# Designing a minibinder against a fungal histone-fold protein

The target is a transcription factor CBF/NF-Y/archaeal histone domain-containing protein from Pezizomycotina, possibly just one domain of it.

Target sequence: MEARETAPAFDFEVKEQDRWLPIANVARIMKNALPENAKIAKEAKECMQECVSEFISFITSEASEKCQQEKRKTVNGEDILFAMTSLGFENYSEALKIYLAKYREVSIL

Starting 76-residue binder: PPRRRLTPKERKREALMALKRLVGKVIRLKAKPNGPASKEEIEEQIEEAEDFLKEYGGEYPRRTRIVKRLIKLLKQ

Modelled complex:
Amino acid sequence: MEARETAPAFDFEVKEQDRWLPIANVARIMKNALPENAKIAKEAKECMQECVSEFISFITSEASEKCQQEKRKTVNGEDILFAMTSLGFENYSEALKIYLAKYREVSIL
Amino acid sequence: PPRRRLTPKERKREALMALKRLVGKVIRLKAKPNGPASKEEIEEQIEEAEDFLKEYGGEYPRRTRIVKRLIKLLKQ
């Protein structure tokens, strides 16, 4: 029911959602992280959308605090990866390191 | 070593780790890659989610909202 057809006030008047990843992008990322035969309900995609926002905010805040302590103004990718490891997301950090290395290889064709 | 007191940051981190675990388990259960989750698995996850609300309810409004939505999803 919260799928949008009959509840226009919440989904479309909530400006805070403009700063979240689009639901289609969230769904694509979820599919890449789940088995190919997985079926994902719309409500699950929306829960993930909010959770990702919380996750990113928490990691970014951790990285930002470290930068402030070191008197640096810019949070870079290394700071993000370090924050992930510090917060117990080391598996995600390692996966992102691998992804970043592959992305740079493709970008330098 | 006997650590009893969590700093606010440590507590916030702990709550997020619990949220991460809940979200991951619920998504995998509802994604149905091997058929519907057992009633026992669903009930276990609801209990864990409710424990989150007992421990952290009111402290982290957005995380609490997410967990309440997860419980609703599990009960569908």
């Amino acid at each position: 029911m919260e799928a949008r057809e009959t509840a226009p006030a919440f989904d479309f008047e909530v400006k805070e959602q403009d700063r979240w990843l689009p639901i289609a992008n969230v769904a694509r990322i979820m599919k890449n992280a789940l088995p190919e035969n997985a079926k994902i309900a719309k409500e699950a995609k929306e829960c993930m959308q909010e959770c990702v926002s919380e996750f990113i905010s928490f990691i970014t805040s951790e990285a930002s605090e470290k930068c402030q302590q070191e008197k640096r103004k810019t949070v870079n990718g290394e700071d993000i990866l370090f924050a992930m490891t510090s917060l117990g997301f080391e598996n995600y950090s390692e996966a992102l390191k691998i992804y970043l290395a592959k992305y740079r290889e493709v970008s330098i064709l | 070593p006997p650590r009893r007191r969590l700093t606010p940051k440590e507590r916030k981190r702990e709550a997020l780790m619990a949220l991460k675990r809940l979200v991951g388990k619920v998504i995998r259960l509802k994604a149905k890659p091997n058929g519907p989750a057992s009633k026992e698995e669903i009930e276990e996850q609801i209990e864990e989610a409710e424990d989150f609300l007992k421990e952290y309810g009111g402290e982290y409004p957005r995380r609490t909202r997410i967990v309440k939505r997860l419980i609703k999803l599990l009960k569908q």

The site on the target combines hydrophobic residues, including Met30, Leu34, Met48, Phe58 and Phe89, with glutamates such as Glu46, Glu50, Glu54 and Glu62. The binder meets it mainly through helices 1 and 3. All structures and changes in binding here are computed, and none has been checked by measurement.

Each variant is compared with its parent, the top-ranked design at that point. Mutated residues belong to the binder, and the residues they contact belong to the target.

## Variant 1

Q: What happens on mutating leucine 16 to glutamate and leucine 70 to lysine?

A: Leu16 in helix 1 rests against the target's Phe58, and Leu70 in helix 3 against Cys47. Predicted binding is far weaker, with no reliable placement of the binder. Burying charges at hydrophobic contacts is probably costly, though the two effects cannot be separated.

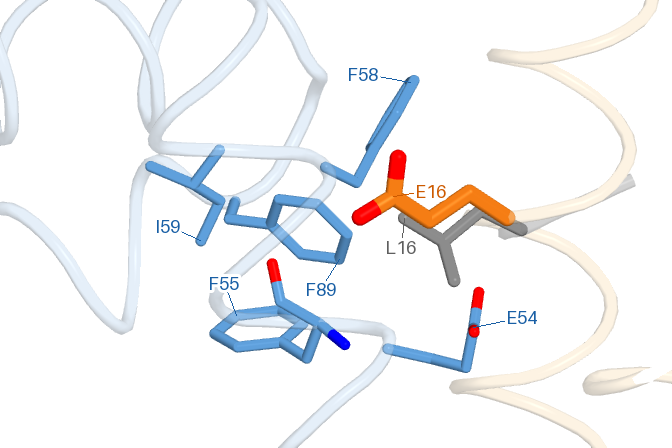
Leucine 16 to glutamate, overlaid on the parent's pose near Glu54, Phe55 and Phe58, with the old side chain gray, the new one orange and target residues blue. Throughout, dashed lines are the polar contacts of just the one model drawn; only those that persist from model to model count as bonds in the text.

## Variant 2

Q: How does lysine 9 to arginine fare?

A: Lys9 in helix 1 forms salt bridges with the target's Glu62 and Glu65. The mutation is predicted to be harmful. Arginine keeps both bridges and lies against Phe58 and Leu87, so the contacts do not explain the loss.

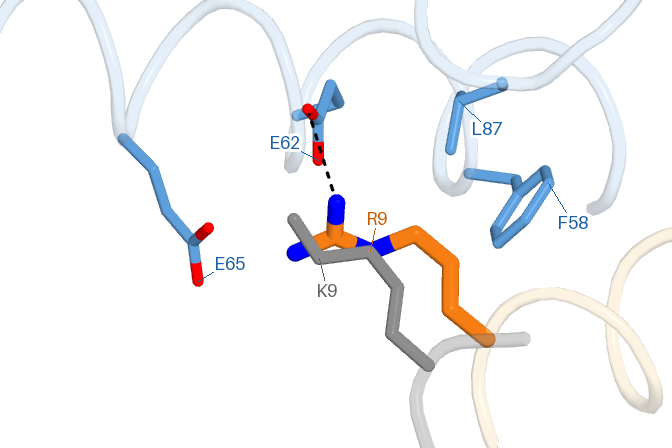
Lysine 9 to arginine, beside the target's Phe58, Glu62, Glu65 and Leu87.

## Variant 3

Q: What does isoleucine 27 to methionine do?

A: Ile27 in helix 1 nestles against the target's Met30 and Met48. The result is a large predicted loss, and the binding geometry becomes uncertain. Methionine is also hydrophobic, which suggests that isoleucine's compact, branched shape matters.

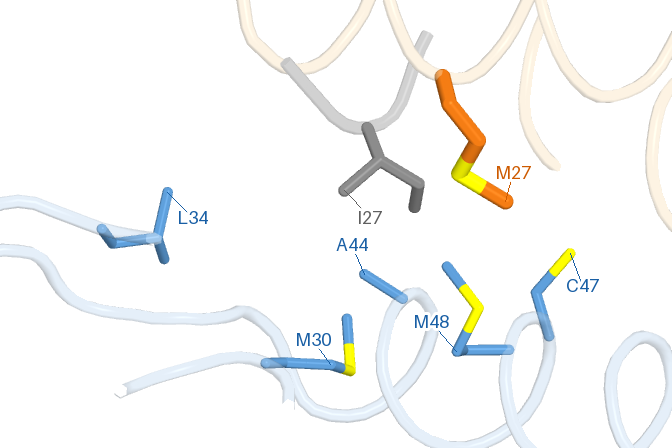
Isoleucine 27 to methionine, among the target's Met30, Leu34 and Met48.

## Variant 4

Q: What about methionine 17 to valine with asparagine 34 to aspartate?

A: Met17 in helix 1 touches the target's Phe89, while Asn34, in a loop, has no lasting contact. This variant ranks better and becomes the parent. Val17 still meets Phe89, the binder's Arg13 now does too, and Asp34 remains free. The smaller valine may make room for Arg13, but neither mutation is tested alone.

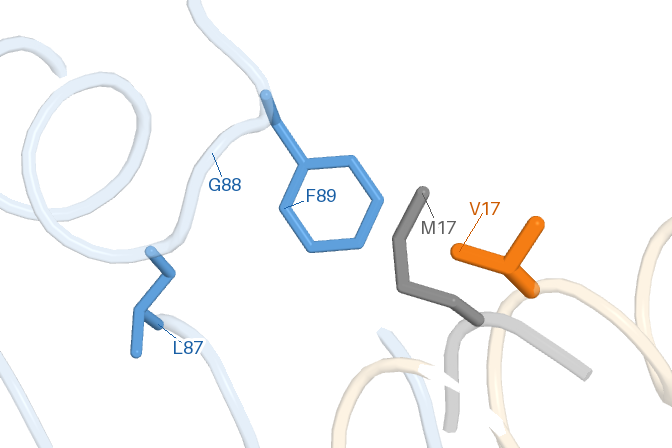
Methionine 17 to valine, beside the target's Leu87, Gly88 and Phe89.

## Variant 5

Q: What follows from isoleucine 27 to lysine?

A: In the new parent, Ile27 contacts the target's Met30, Leu34 and Met48. The variant ranks far worse and has no dependable binding mode. A long, flexible side chain again seems to fit poorly, and this one also brings a charge into a hydrophobic patch.

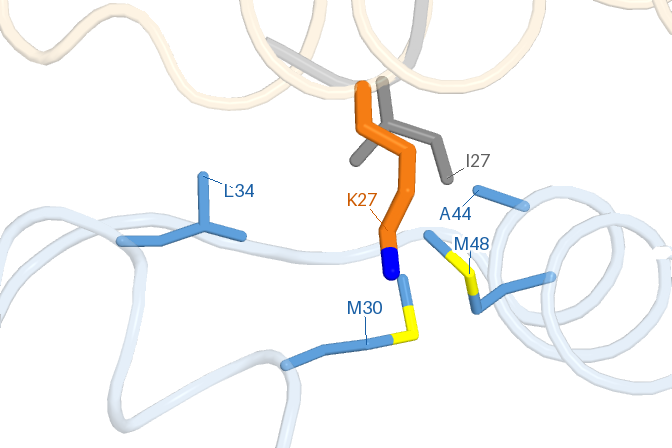
Isoleucine 27 to lysine, overlaid on the parent's pose near Met30, Leu34 and Met48.

## Variant 6

Q: How does arginine 69 to asparagine compare?

A: Arg69 in helix 3 pairs with the target's Glu43, Glu46 and Glu50. Predicted binding is much weaker. Asn69 only grazes Cys47; elsewhere, the binder's Arg13 gains contact with Leu87 and its Lys20 leaves Tyr92. A short, neutral side chain probably cannot satisfy this acidic stretch.

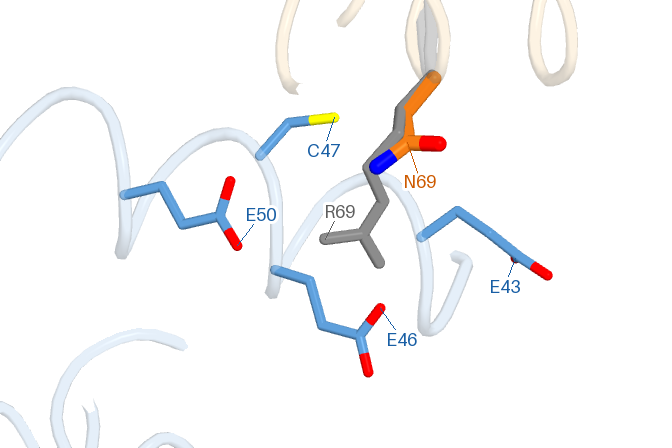
Arginine 69 to asparagine, facing the target's Glu43, Glu46, Cys47 and Glu50.

## Variant 7

Q: What is the effect of lysine 72 to glutamate?

A: Lys72 in helix 3 has no persistent partner on the target. The charge reversal is predicted to be harmless, though it is not kept. Glu72 is also unengaged, which likely explains the tolerance. The binder's Lys20 loses contact with Tyr92 at no evident cost.

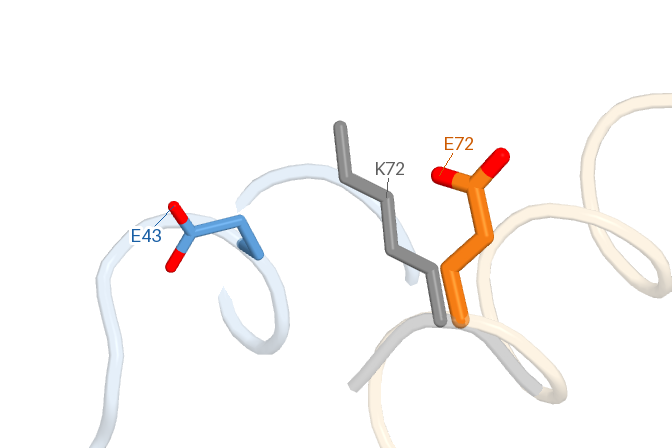
Lysine 72 to glutamate, with the target's Glu43.

## Variant 8

Q: What comes of arginine 13 to methionine plus lysine 72 to arginine?

A: Arg13 in helix 1 lies against the target's Phe58, Gly88 and Phe89 and hydrogen-bonds to the backbone of Leu87 and Gly88. Lys72 is unengaged. The pair is predicted to be very harmful, leaving the complex poorly defined. Position 13 is the likelier cause, since methionine's side chain cannot donate those hydrogen bonds.

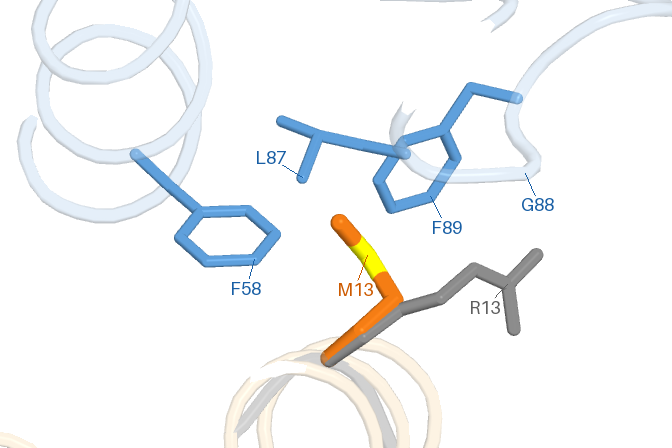
Arginine 13 to methionine, overlaid on the parent's pose near Phe58, Leu87, Gly88 and Phe89.

## Variant 9

Q: What does leucine 16 to alanine do?

A: Leu16 now sits against the target's Glu54, Phe55 and Phe58. A large predicted loss follows, with no trustworthy docking. Alanine adds no charge, so the position appears to need leucine's hydrophobic bulk, which glutamate also lacks.

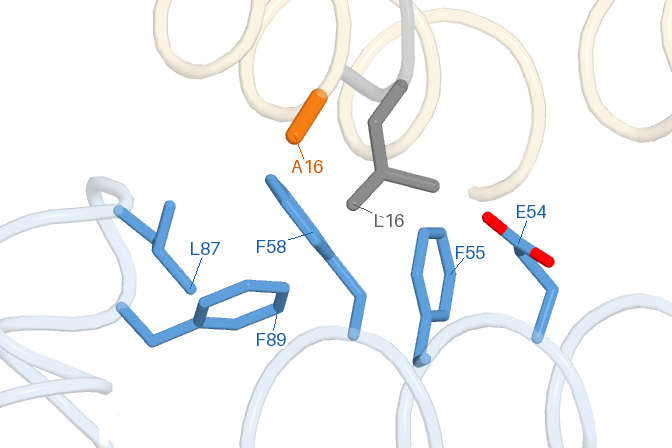
Leucine 16 to alanine, beside the target's Glu54, Phe55 and Phe58.

## Variant 10

Q: How does arginine 13 to methionine fare with arginine 62 to lysine?

A: Arg13 holds the target's loop around Gly88, and Arg62 in helix 3 forms salt bridges with Glu16 and Glu54. The variant ranks far worse, and its placement is uncertain. Both variants carrying Met13 share this outcome, which points to the lost backbone bonds without clearing Lys62.

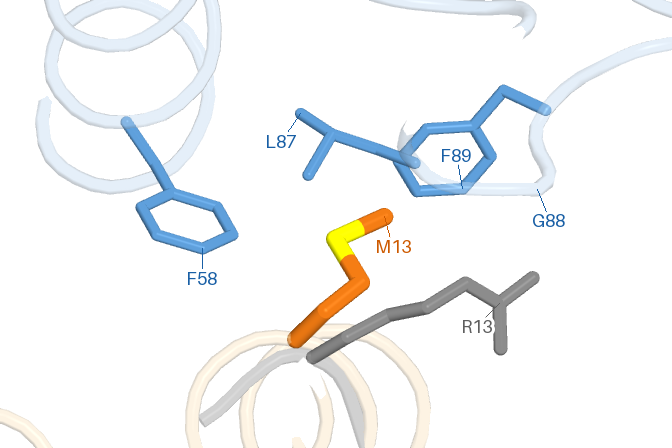
Arginine 13 to methionine, with the target's Phe58, Leu87, Gly88 and Phe89.

## Variant 11

Q: What about arginine 28 to glutamate?

A: Arg28 in helix 1 just brushes the target's Ala33 and Leu34. Predicted binding is weaker. Glu28 makes no lasting contact. Losing that light touch may matter, as may adding negative charge against an acidic target.

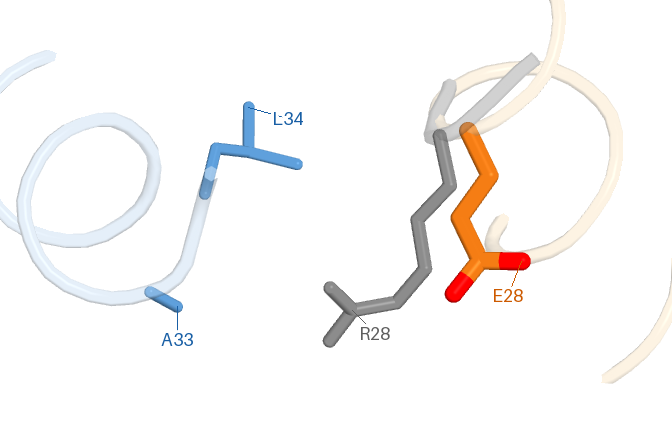
Arginine 28 to glutamate, near the target's Ala33 and Leu34.

## Variant 12

Q: What happens with isoleucine 27 to tyrosine?

A: Ile27 occupies the patch formed by the target's Met30, Leu34 and Met48. Tyrosine is predicted to be strongly harmful, and no convincing complex emerges. The ring is probably too large. Like methionine and lysine, it is longer than isoleucine and lacks its branch next to the backbone.

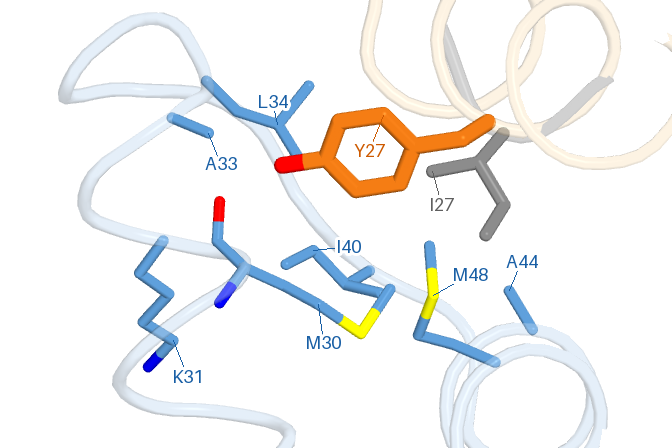
Isoleucine 27 to tyrosine, overlaid on the parent's pose near Met30, Leu34, Ile40 and Met48.

## Variant 13

Q: What results from arginine 62 to lysine with arginine 69 to tryptophan?

A: Arg62 pairs with the target's Glu16 and Glu54, and Arg69 with Glu43, Glu46 and Glu50. The predicted loss is large, and the binder's position is unresolved. Tryptophan, like asparagine, removes the charge at 69, a plausible cause. Lys62 may contribute, as it never appears alone.

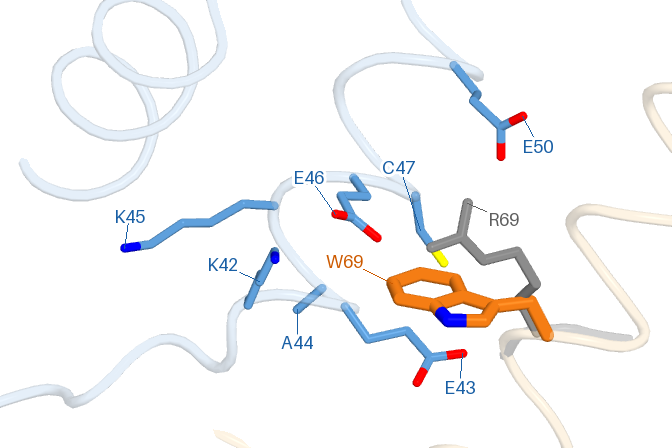
Arginine 69 to tryptophan, overlaid on the parent's pose near Glu43, Glu46, Cys47 and Glu50.

## Variant 14

Q: How does lysine 72 to glutamine compare?

A: Lys72 stays clear of the target. The variant ranks about level with the parent, which is retained. Gln72 finds no partner either, while the binder's Lys20 loses Tyr92 and its Arg65 loses a salt bridge to Glu16. Charge at position 72 seems to matter little.

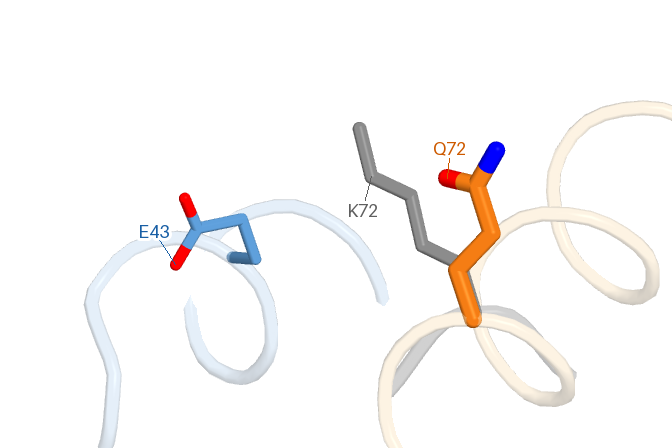
Lysine 72 to glutamine, with the target's Glu43.

## Variant 15

Q: What is the effect of arginine 69 to lysine?

A: Arg69 reaches the target's Glu43, Glu46 and Glu50. The mutation is a predicted gain and is carried forward. Lys69 keeps only the Glu50 bridge and settles against Cys47, while the binder's Arg62 loses its bridge to Glu16. Unlike asparagine or tryptophan, lysine preserves the positive charge, and its slim chain may fit better than arginine's.

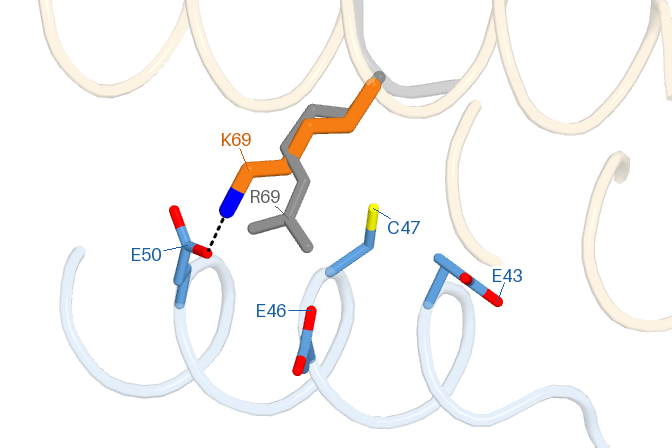
Arginine 69 to lysine, facing the target's Glu43, Glu46, Cys47 and Glu50.

## Variant 16

Q: What does leucine 73 to lysine do?

A: Leu73 in helix 3 covers the target's Ala44. Predicted binding is far weaker, with no reliable arrangement of the two proteins. Although Glu43 is nearby, this spot appears to need a nonpolar side chain.

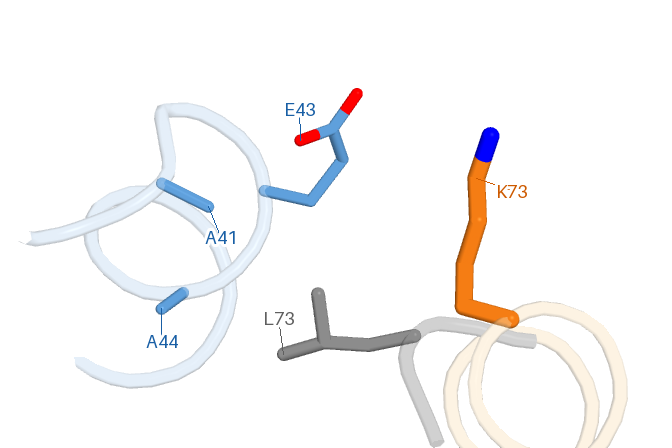
Leucine 73 to lysine, overlaid on the parent's pose near Ala41, Glu43 and Ala44.

## Variant 17

Q: What about lysine 9 to arginine with lysine 30 to glutamine?

A: Lys9 bridges to the target's Glu62 and Glu65 and touches Leu87, while Lys30 in helix 1 skims Lys39. The variant ranks worse. Arg9 keeps those contacts and adds Phe58, Gln30 grazes Lys39, Ala41 and Ala44, and the binder's Pro33 leaves Asn37. Arg9 was a predicted loss alone and may be responsible again, though the contacts give no clear reason.

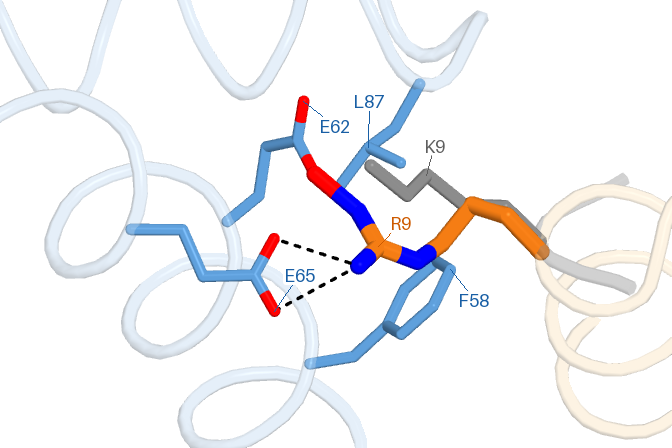
Lysine 9 to arginine, beside the target's Phe58, Glu62, Glu65 and Leu87.

## Variant 18

Q: What follows from leucine 22 to phenylalanine and glutamine 76 to arginine?

A: Leu22 in helix 1 does not engage the target, and Gln76, at the binder's end, lightly touches Glu43. The pair is predicted to be very harmful. Arg76 gains a salt bridge to Glu43 and Phe22 stays off the target, so the contacts offer no explanation. The larger ring might disturb the binder's own fold.

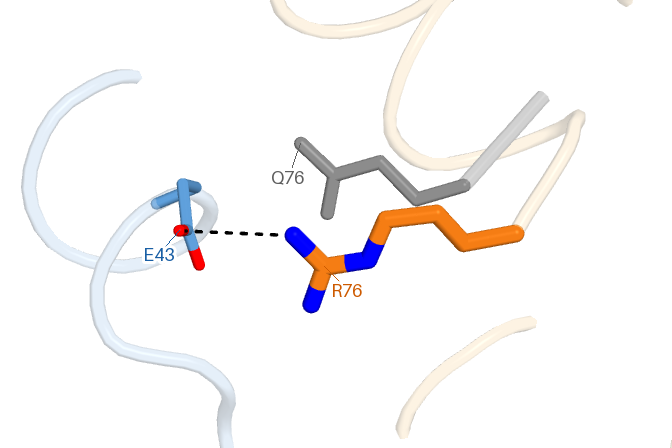
Glutamine 76 to arginine, with the target's Glu43.

## Variant 19

Q: How does arginine 63 to lysine fare?

A: Arg63 in helix 3 lies along the target's Glu54 and forms a salt bridge with it. The mutation is predicted to be helpful and is kept. Lys63 makes the same contacts, so they leave the gain unexplained.

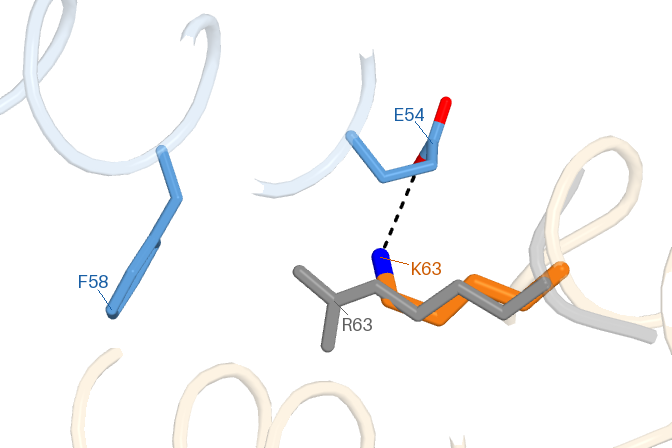
Arginine 63 to lysine, beside the target's Glu54 and Phe58.

## The resulting design

Variant 19 is the best overall. It carries methionine 17 to valine, asparagine 34 to aspartate, arginine 63 to lysine and arginine 69 to lysine. It ranks far better than the start, and its interface is predicted with confidence.

Final sequence: PPRRRLTPKERKREALVALKRLVGKVIRLKAKPDGPASKEEIEEQIEEAEDFLKEYGGEYPRKTRIVKKLIKLLKQ

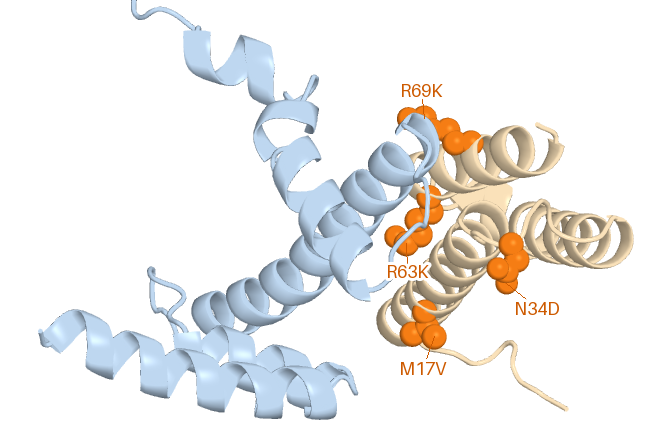
The final complex, with the target pale blue, the binder pale orange and side chains that differ from the start as orange spheres.

## What this target wants

The predictions favor well-fitted hydrophobic side chains on the binder: leucine at 16 against the target's Phe55 and Phe58, isoleucine at 27 among Met30, Leu34 and Met48, and leucine at 73 over Ala44. Leu19, Val23, Ile66 and Leu70 extend this surface across the target's Cys47, Met48 and Cys51. Valine at 17 suits Phe89, although its predicted gain is shared with Asp34.

They also favor positive charges around that surface. Lysine is preferred to arginine at 9, 63 and 69, facing the target's Glu62 and Glu65, Glu54, and Glu50, respectively. Arginine appears worth keeping at 13 and 28, where it hydrogen-bonds to the target's backbone in the final model, and less certainly at 62. Position 72 tolerates glutamate or glutamine.

The predictions argue against charging the hydrophobic contacts, shrinking position 16, lengthening position 27, neutralizing position 69 or making position 28 acidic. Extra salt bridges alone do not ensure stronger predicted binding.